# Nanobody variants against a Streptomyces zinc-ribbon protein

The target is a zinc-ribbon domain-containing protein from Streptomyces, possibly one domain of the full protein.

Target sequence: MGYELRAQYAEGASPSSAGPLLEIWHMTEEGETQALCGRRLDPAAWTQPSTAWGTPAADPFCRECGVRYLRMGVG

The binder is a nanobody of 117 residues, starting as: QLQLVESGGGLVQAGGSLRLSCTASGSASAMGWFRQGPGKEREFVASILSITGSTYYVDSVKGRFTISRDNAKNTLYLQMNSLKSEDTAVYYCAAWNFVGGILVVHWGKGTRVTVSS

Predicted complex (target, then binder):
């Protein structure tokens, strides 16, 4: 059970486009397409390991996902 | 092991201000503040990411509290303005690091803030 980042593209863009416009990164459970914030994401969207969170590689990042991720490890 | 030492808590009248500090013995991927009021569960207040400086706040403190960090001193600050009685709580410093790809939290011992009306 782990987490990963999944991309949200600009409205009208797709991951199959030549040069899709990344809008923002989200946090999901590994293999899931619904982000912690509740947004549904494209199953084919780019992903990154959760350790990219908090680095420029995952900027910009969904604020609600960030709050939820930090809260989930607190118990 | 990462050590977190909070300071700056105290008694303040409603509408007043306080600044909390938390000094860390080492680096963290993120640092932040939680609080626990009387009879309540511990709740997230604010956090800041170490590399990007991105900040997060719970809605109830947005516009009143400001989180910041002095990287050279490994010190986290929470500026609390326009304090209300519902802000009364023990405030805990938190720090997050990745251990084997898993985000792990470390806690300070807490500093008490009492807002009198």
């Amino acid at each position: 059970m782990g987490y990963e980042l999944r991309a949200q593209y600009a409205e009208g863009a797709s991951p199959s486009s030549a040069g899709p416009l990344l809008e923002i990164w989200h946090m999901t459970e590994e293999g899931e397409t619904q982000a912690l914030c509740g947004r549904r994401l494209d199953p084919a969207a780019w992903t990154q390991p959760s350790t990219a969170w908090g680095t420029p590689a995952a900027d910009p990042f969904c604020r609600e996902c960030g709050v939820r991720y930090l809260r989930m490890g607190v118990g | 092991q990462l050590q977190l030492v909070e300071s700056g808590g105290g008694l303040v009248q409603a509408g007043g201000s306080l600044r909390l500090s938390c000094t860390a013995s080492g680096s963290a991927s993120a640092m932040g503040w939680f609080r626990q009021g009387p009879g309540k569960e511990r709740e997230f207040v604010a956090s800041i990411l170490s590399i990007t400086g991105s900040t997060y706040y719970v809605d109830s403190v947005k516009g009143r509290f400001t989180i910041s960090r002095d990287n050279a001193k490994n010190t986290l600050y929470l500026q609390m303005n326009s304090l209300k009685s519902e802000d009364t709580a023990v405030y805990y410093c938190a720090a997050w690091n990745f251990v084997g790809g898993i985000l792990v939290v470390h806690w300070g011992k807490g500093t008490r803030v009492t807002v009198s009306s």

The site spans the target's Ser50 to Gly75 and includes a loop carrying Trp53, a helical stretch from Arg63 to Met72, and the tail ending in Val74 and Gly75. Numbering runs sequentially along each chain and follows no antibody scheme. Every structure and binding outcome here comes from computation rather than experiment.

## Step 1: A30Q

Binder Ala30, in the first binding loop (CDR1), rests against target Trp53. What would you expect A30Q to do to binding?

Prediction: Probably weaken it. No reliable bound structure emerges, so the new contacts are unknown. Glutamine may be too long and polar for the space beside the tryptophan. The starting design remains the current lead.

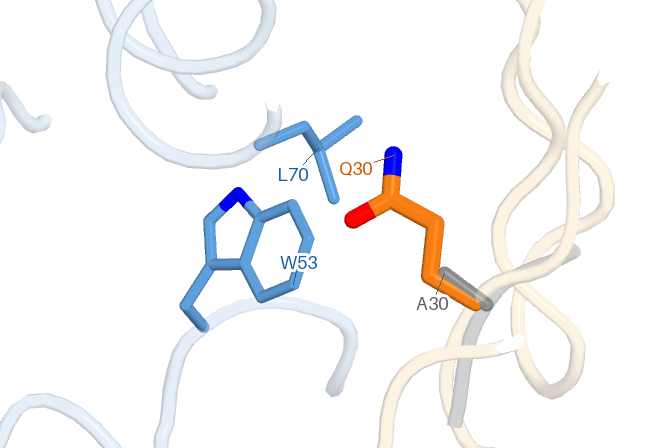
A30Q overlaid on the earlier pose near target Trp53 and Leu70, with the old side chain gray, the new one orange and target residues blue. Here and below, any dashes link polar atoms that lie close in one sampled model; the description keeps to bonds found in a majority of the models.

## Step 2: T52L and F98Y

Binder Thr52 in CDR2 touches target Thr55, while Phe98 in CDR3 meets target Ser50, Thr51 and Trp53. Would these mutations disrupt binding?

Prediction: Yes, binding likely suffers. The variant cannot be placed with confidence, and neither mutation can be blamed individually.

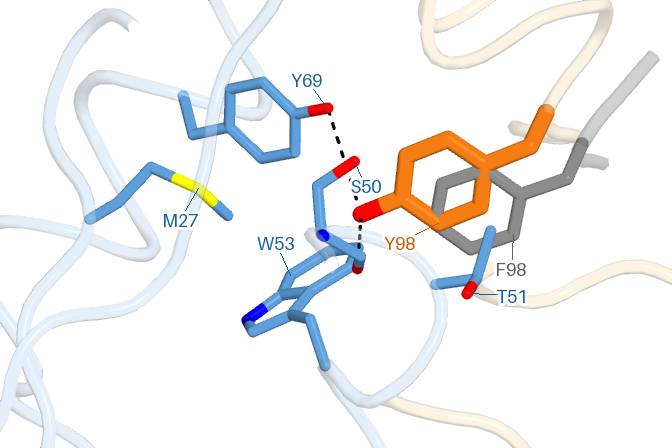
F98Y with target Ser50, Thr51, Trp53 and Tyr69.

## Step 3: L49F and F98Y

Binder Leu49 in CDR2 and Phe98 both lean on target Trp53. What happens to binding in this variant?

Prediction: It likely goes down. The complex is again uncertain. Larger side chains might crowd Trp53, and F98Y is a shared suspect with step 2, though it is not isolated.

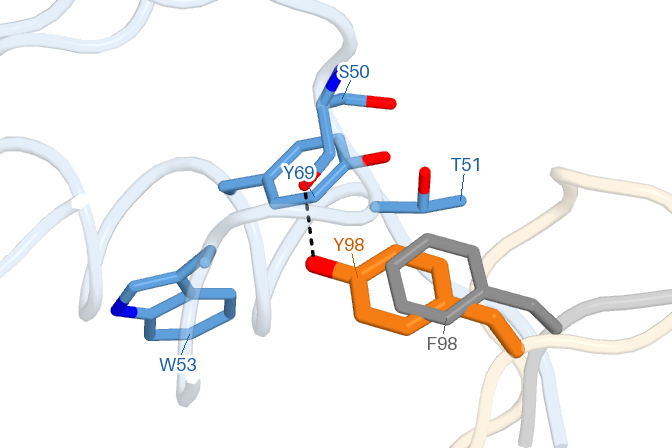
F98Y beside target Ser50, Thr51, Trp53 and Tyr69.

## Step 4: Y56F and L103I

Binder Tyr56, just past CDR2, lies along target Arg63, Gly66, Val67 and Leu70. Leu103 in CDR3 touches target Trp53 and Tyr69. If built, would this variant outbind the current lead?

Prediction: Probably not; it would fall short. Without a dependable structure, losing the tyrosine hydroxyl and shifting the leucine's branch point are both possible causes.

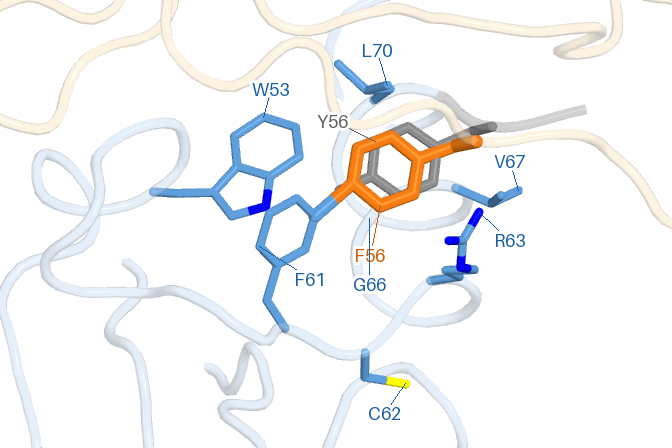
Y56F with target Arg63, Gly66, Val67 and Leu70.

## Step 5: S29H

Binder Ser29 in CDR1 has no consistent contact with the target. Hypothetically, would S29H make binding worse or better?

Prediction: Far better. His29 hydrogen-bonds to the backbone of target Trp53 and nestles against that residue, while binder Thr52 gains contact with target Gly54. Histidine seems to bridge a gap that serine is too short to cross. S29H is carried forward.

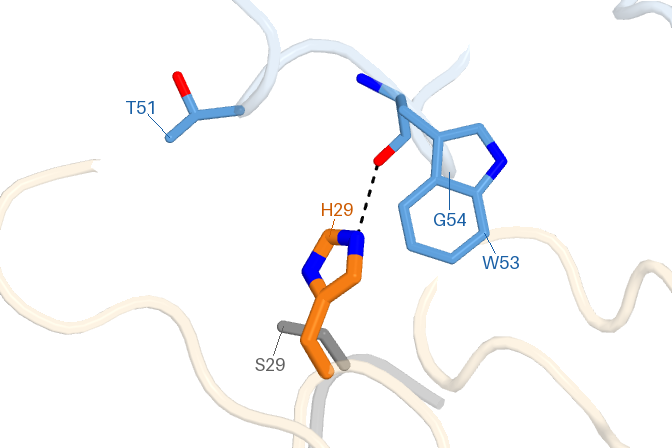
S29H with target Thr51, Trp53 and Gly54.

## Step 6: S54T

Binder Ser54 in CDR2 makes no lasting target contact. Is S54T expected to enhance or reduce affinity?

Prediction: Neither, to any clear degree. The threonine only grazes target Arg63, so its extra methyl probably buries little surface. Binder Phe44 and Tyr56 lose contact with target Leu70 and Trp53, respectively. The current lead stands.

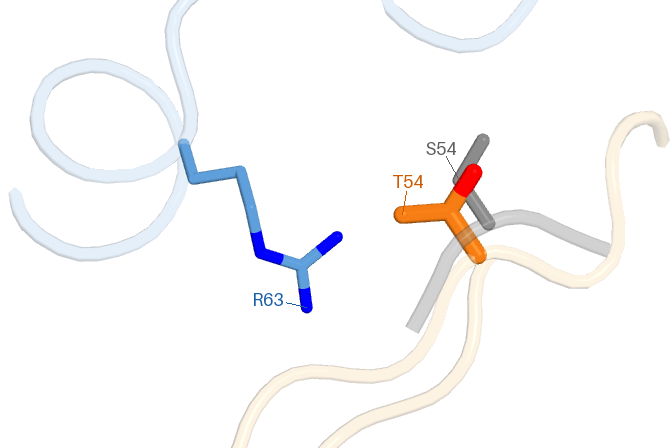
S54T with target Arg63.

## Step 7: H29F

Binder His29 both touches target Trp53 and hydrogen-bonds to its backbone. What would you expect from H29F?

Prediction: Probably much weaker binding. No trustworthy pose is found. Phenylalanine offers a ring but cannot make the side-chain hydrogen bond, suggesting that a ring alone is insufficient.

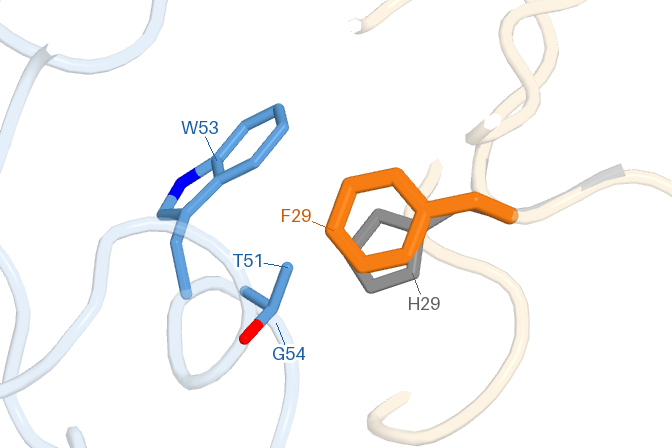
H29F overlaid on the earlier pose, with target Thr51, Trp53 and Gly54.

## Step 8: H29K

Lysine now replaces the binder histidine that engages target Trp53. Would H29K disrupt binding?

Prediction: Yes, binding looks weaker. Lys29 keeps the hydrogen bond but lies against target Gly54 instead of Trp53. Binder Ile51 and Thr52 lose contact with target Thr55 and Gly54, although binder Val105 gains target Val74. A long, flexible donor may position this region less well than histidine, which stays.

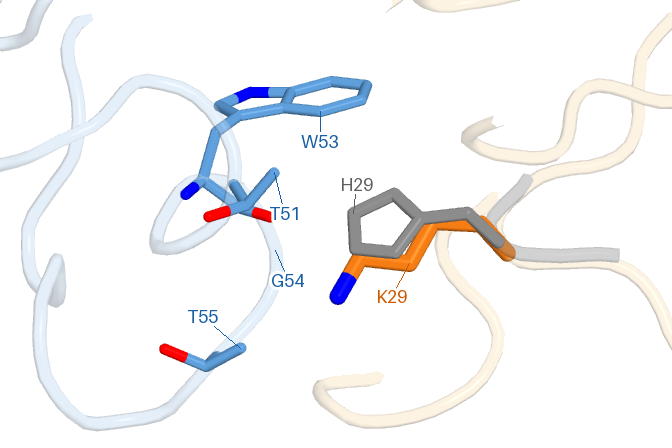
H29K with target Trp53, Gly54 and Thr55.

## Step 9: Y56L and V105R

In the current lead, Tyr56 hydrogen-bonds to target Trp53 and touches it along with Arg63, Gly66, Val67 and Leu70. Val105 in CDR3 meets target Gly73. What happens to binding with both mutations?

Prediction: It likely goes up. Leu56 retains Arg63, Gly66 and Val67. Arg105 hydrogen-bonds to the backbone of target Leu70, Arg71, Gly73 and Gly75, and its own backbone pairs with that of Val74. Arginine plausibly suits the exposed carbonyls where the helix ends, though the two mutations' effects are not separated. Both are carried forward.

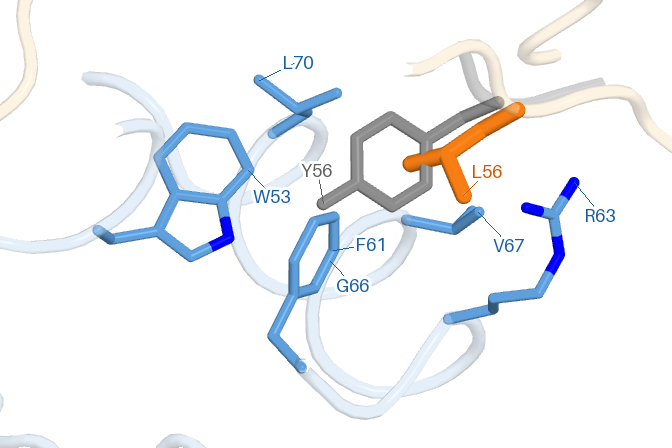
Y56L with target Trp53, Arg63, Gly66, Val67 and Leu70.

## Step 10: S47N and L103K

Binder Ser47, at the edge of CDR2, brushes target Leu70. Binder Leu103 sits against target Tyr69 and Leu70 and pairs backbones with Val74. Would this variant outbind the current lead?

Prediction: Probably not; it would fall far short. Its placement is unresolved. Burying lysine's charge on a hydrophobic patch could be costly, and asparagine may contribute.

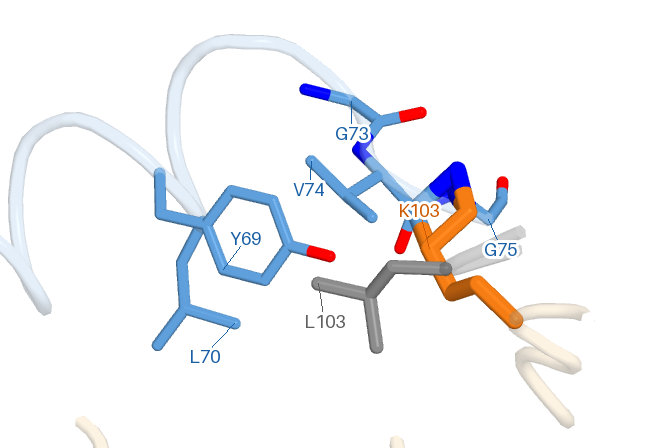
L103K with target Tyr69, Leu70 and Val74.

## Step 11: I51N and L56F

Binder Ile51 in CDR2 contacts target Thr55, and binder Leu56 covers target Arg63, Gly66 and Val67. Would these mutations make binding worse or better?

Prediction: Far worse. Asn51 only skims target Gly54 and Thr55. Phe56 reaches target Trp53, Arg63, Val67 and Leu70 but leaves Gly66. Lost hydrophobic contact at 51 or an awkward ring at 56 could be responsible.

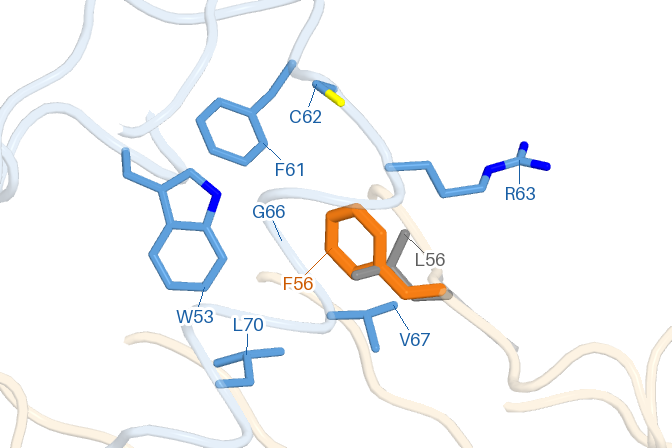
L56F with target Trp53, Arg63, Gly66, Val67 and Leu70.

## Step 12: S54H and W96S

Binder Ser54 lightly touches target Phe61. Trp96 in CDR3 presses on target Leu70 and hydrogen-bonds to its backbone. Is this pair expected to enhance or reduce affinity?

Prediction: Expected to reduce it greatly. No convincing complex forms in the model. Serine has neither tryptophan's surface nor its reach, a plausible cause, although S54H cannot be cleared.

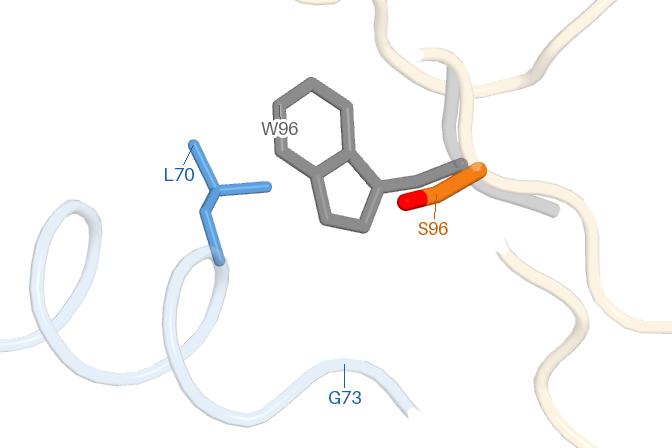
W96S overlaid on the earlier pose, with target Leu70 and Gly73.

## Step 13: L49D and L56V

Binder Leu49 now contacts target Trp53, Gly54 and Phe61, while Leu56 lies on the target helix. What would you expect these mutations to do to binding?

Prediction: Probably weaken it sharply. The bound arrangement is uncertain. Aspartate would bring charge to an aromatic patch, and valine may be too short to reach the helix.

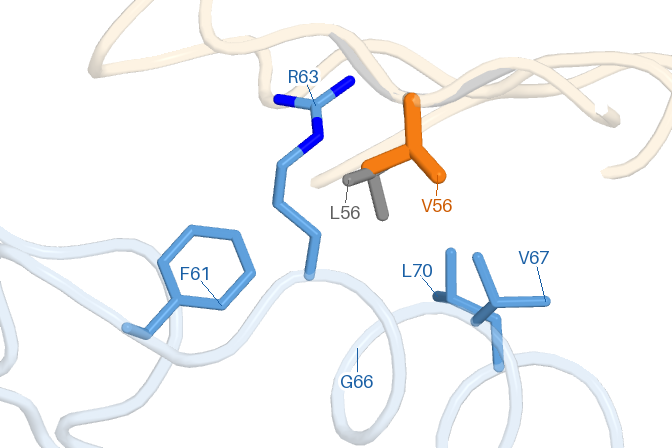
L56V overlaid on the earlier pose, with target Arg63, Gly66 and Val67.

## Step 14: L103V

Binder Leu103, which rests on target Tyr69 and Leu70, changes alone here. Would L103V disrupt binding?

Prediction: Yes, and severely. There is no reliable pose to inspect, but valine is also hydrophobic, so leucine's length and shape probably matter. This fits the losses in the variants carrying isoleucine or lysine here.

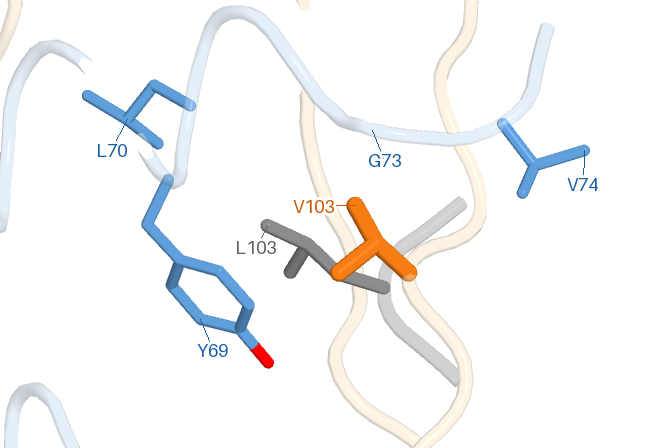
L103V overlaid on the earlier pose, with target Tyr69, Leu70 and Val74.

## Step 15: H29S and F98Y

Binder His29 hydrogen-bonds to target Trp53 and touches it and Gly54. Binder Phe98 meets target Ser50, Thr51 and Tyr69. What happens to binding in this variant?

Prediction: It likely drops steeply. Ser29 loses hold of the target, while Tyr98 hydrogen-bonds to Tyr69 and the Ser50 backbone and still touches Thr51. Given step 5, losing histidine probably explains much of the drop, which the new bonds do not offset.

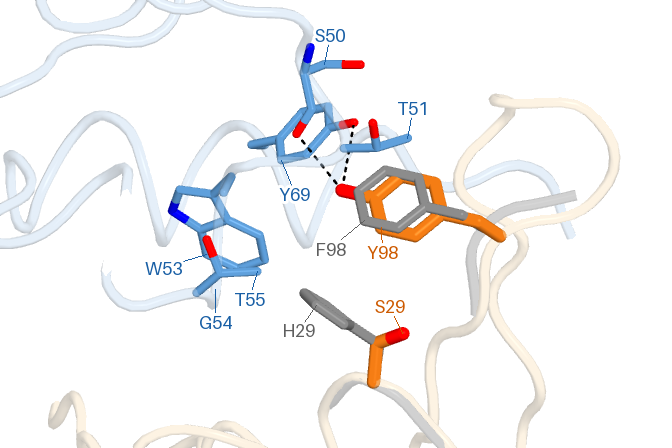
H29S and F98Y with target Ser50, Thr51, Trp53, Gly54 and Tyr69.

## Step 16: S47A and T55V

Binder Ser47 grazes target Leu70, and binder Thr55 in CDR2 hydrogen-bonds through its backbone to target Arg63. If built, would this variant outbind the current lead?

Prediction: Most likely, yes. Both new residues keep the old contacts, which leaves the gain unexplained. Elsewhere, binder Thr52 and Ser54 settle against target Pro56 and Phe61, while binder His29 and Leu56 lose packing with target Trp53 and Val67. Both mutations are carried forward.

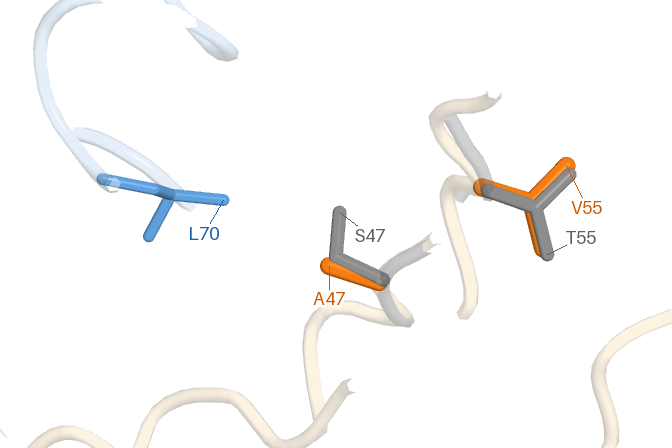
S47A and T55V with target Leu70.

## Step 17: L103V and R105F

Binder Leu103 covers target Tyr69 and Leu70, and binder Arg105 hydrogen-bonds to the backbone of the target's helix end and tail. Would these mutations make binding worse or better?

Prediction: Much worse. Val103 touches target Tyr69 and Gly73, and Phe105 touches Val74, but the hydrogen bonds at both positions vanish, as does that of binder His29. L103V is already damaging alone, so the share due to R105F is unknown.

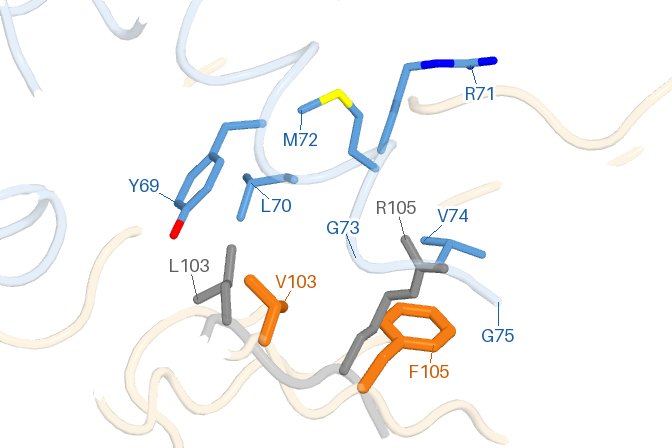
L103V and R105F with target Tyr69 through Gly75.

## Step 18: I102V and V104L

In CDR3, binder Ile102 lies against target Val74, which binder Val104 scarcely reaches. Is this pair expected to enhance or reduce affinity?

Prediction: Expected to leave it about the same. Both new side chains contact Val74, suggesting some tolerance for similar hydrophobic residues. Neither mutation is kept.

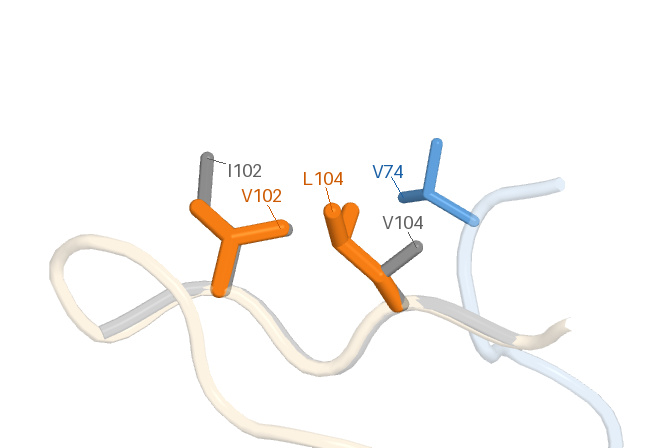
I102V and V104L with target Val74.

## The best design and what the target favors

The step 16 design ranks best overall. It carries S29H, S47A, T55V, Y56L and V105R, has a confidently modelled interface, and is predicted to bind far better than the start.

Final sequence: QLQLVESGGGLVQAGGSLRLSCTASGSAHAMGWFRQGPGKEREFVAAILSITGSVLYVDSVKGRFTISRDNAKNTLYLQMNSLKSEDTAVYYCAAWNFVGGILVRHWGKGTRVTVSS

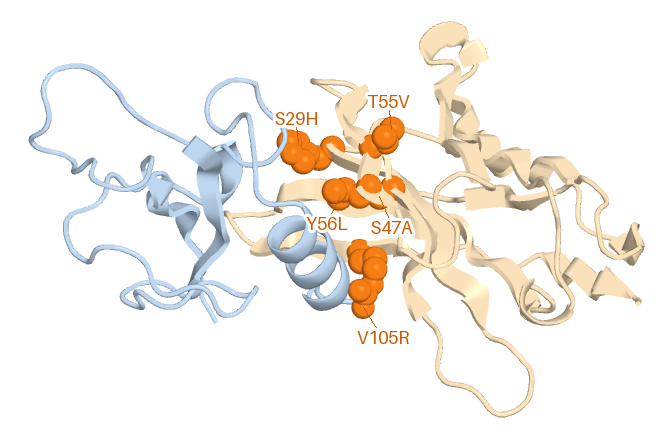
The final complex, with the target pale blue, the binder pale orange and side chains that differ from the start as orange spheres.

The predictions favor a binder that hydrogen-bonds to exposed target backbone at both ends of the site. At binder position 29, histidine engages target Trp53 and outranks serine, phenylalanine and lysine. At 105, arginine engages the helix end and tail, with its benefit seen together with leucine at 56.

Between these anchors, the predictions favor well-fitted hydrophobic side chains. The clearest case is binder Leu103 on target Tyr69 and Leu70. Paired mutations also support, less directly, keeping binder Leu49 on target Trp53 and Phe61, Ile51 on target Thr55, Trp96 on target Leu70, and Phe98 by target Ser50, Thr51 and Tyr69. Binder Ala47 and Val55 are favored as a pair, while positions 54, 102 and 104 tolerate the conservative changes tried.

The predictions argue against glutamine at binder position 30 and a shorter side chain at 103. More tentatively, they disfavor charge at 49 or 103, a small residue at 96, phenylalanine at 56 and tyrosine at 98.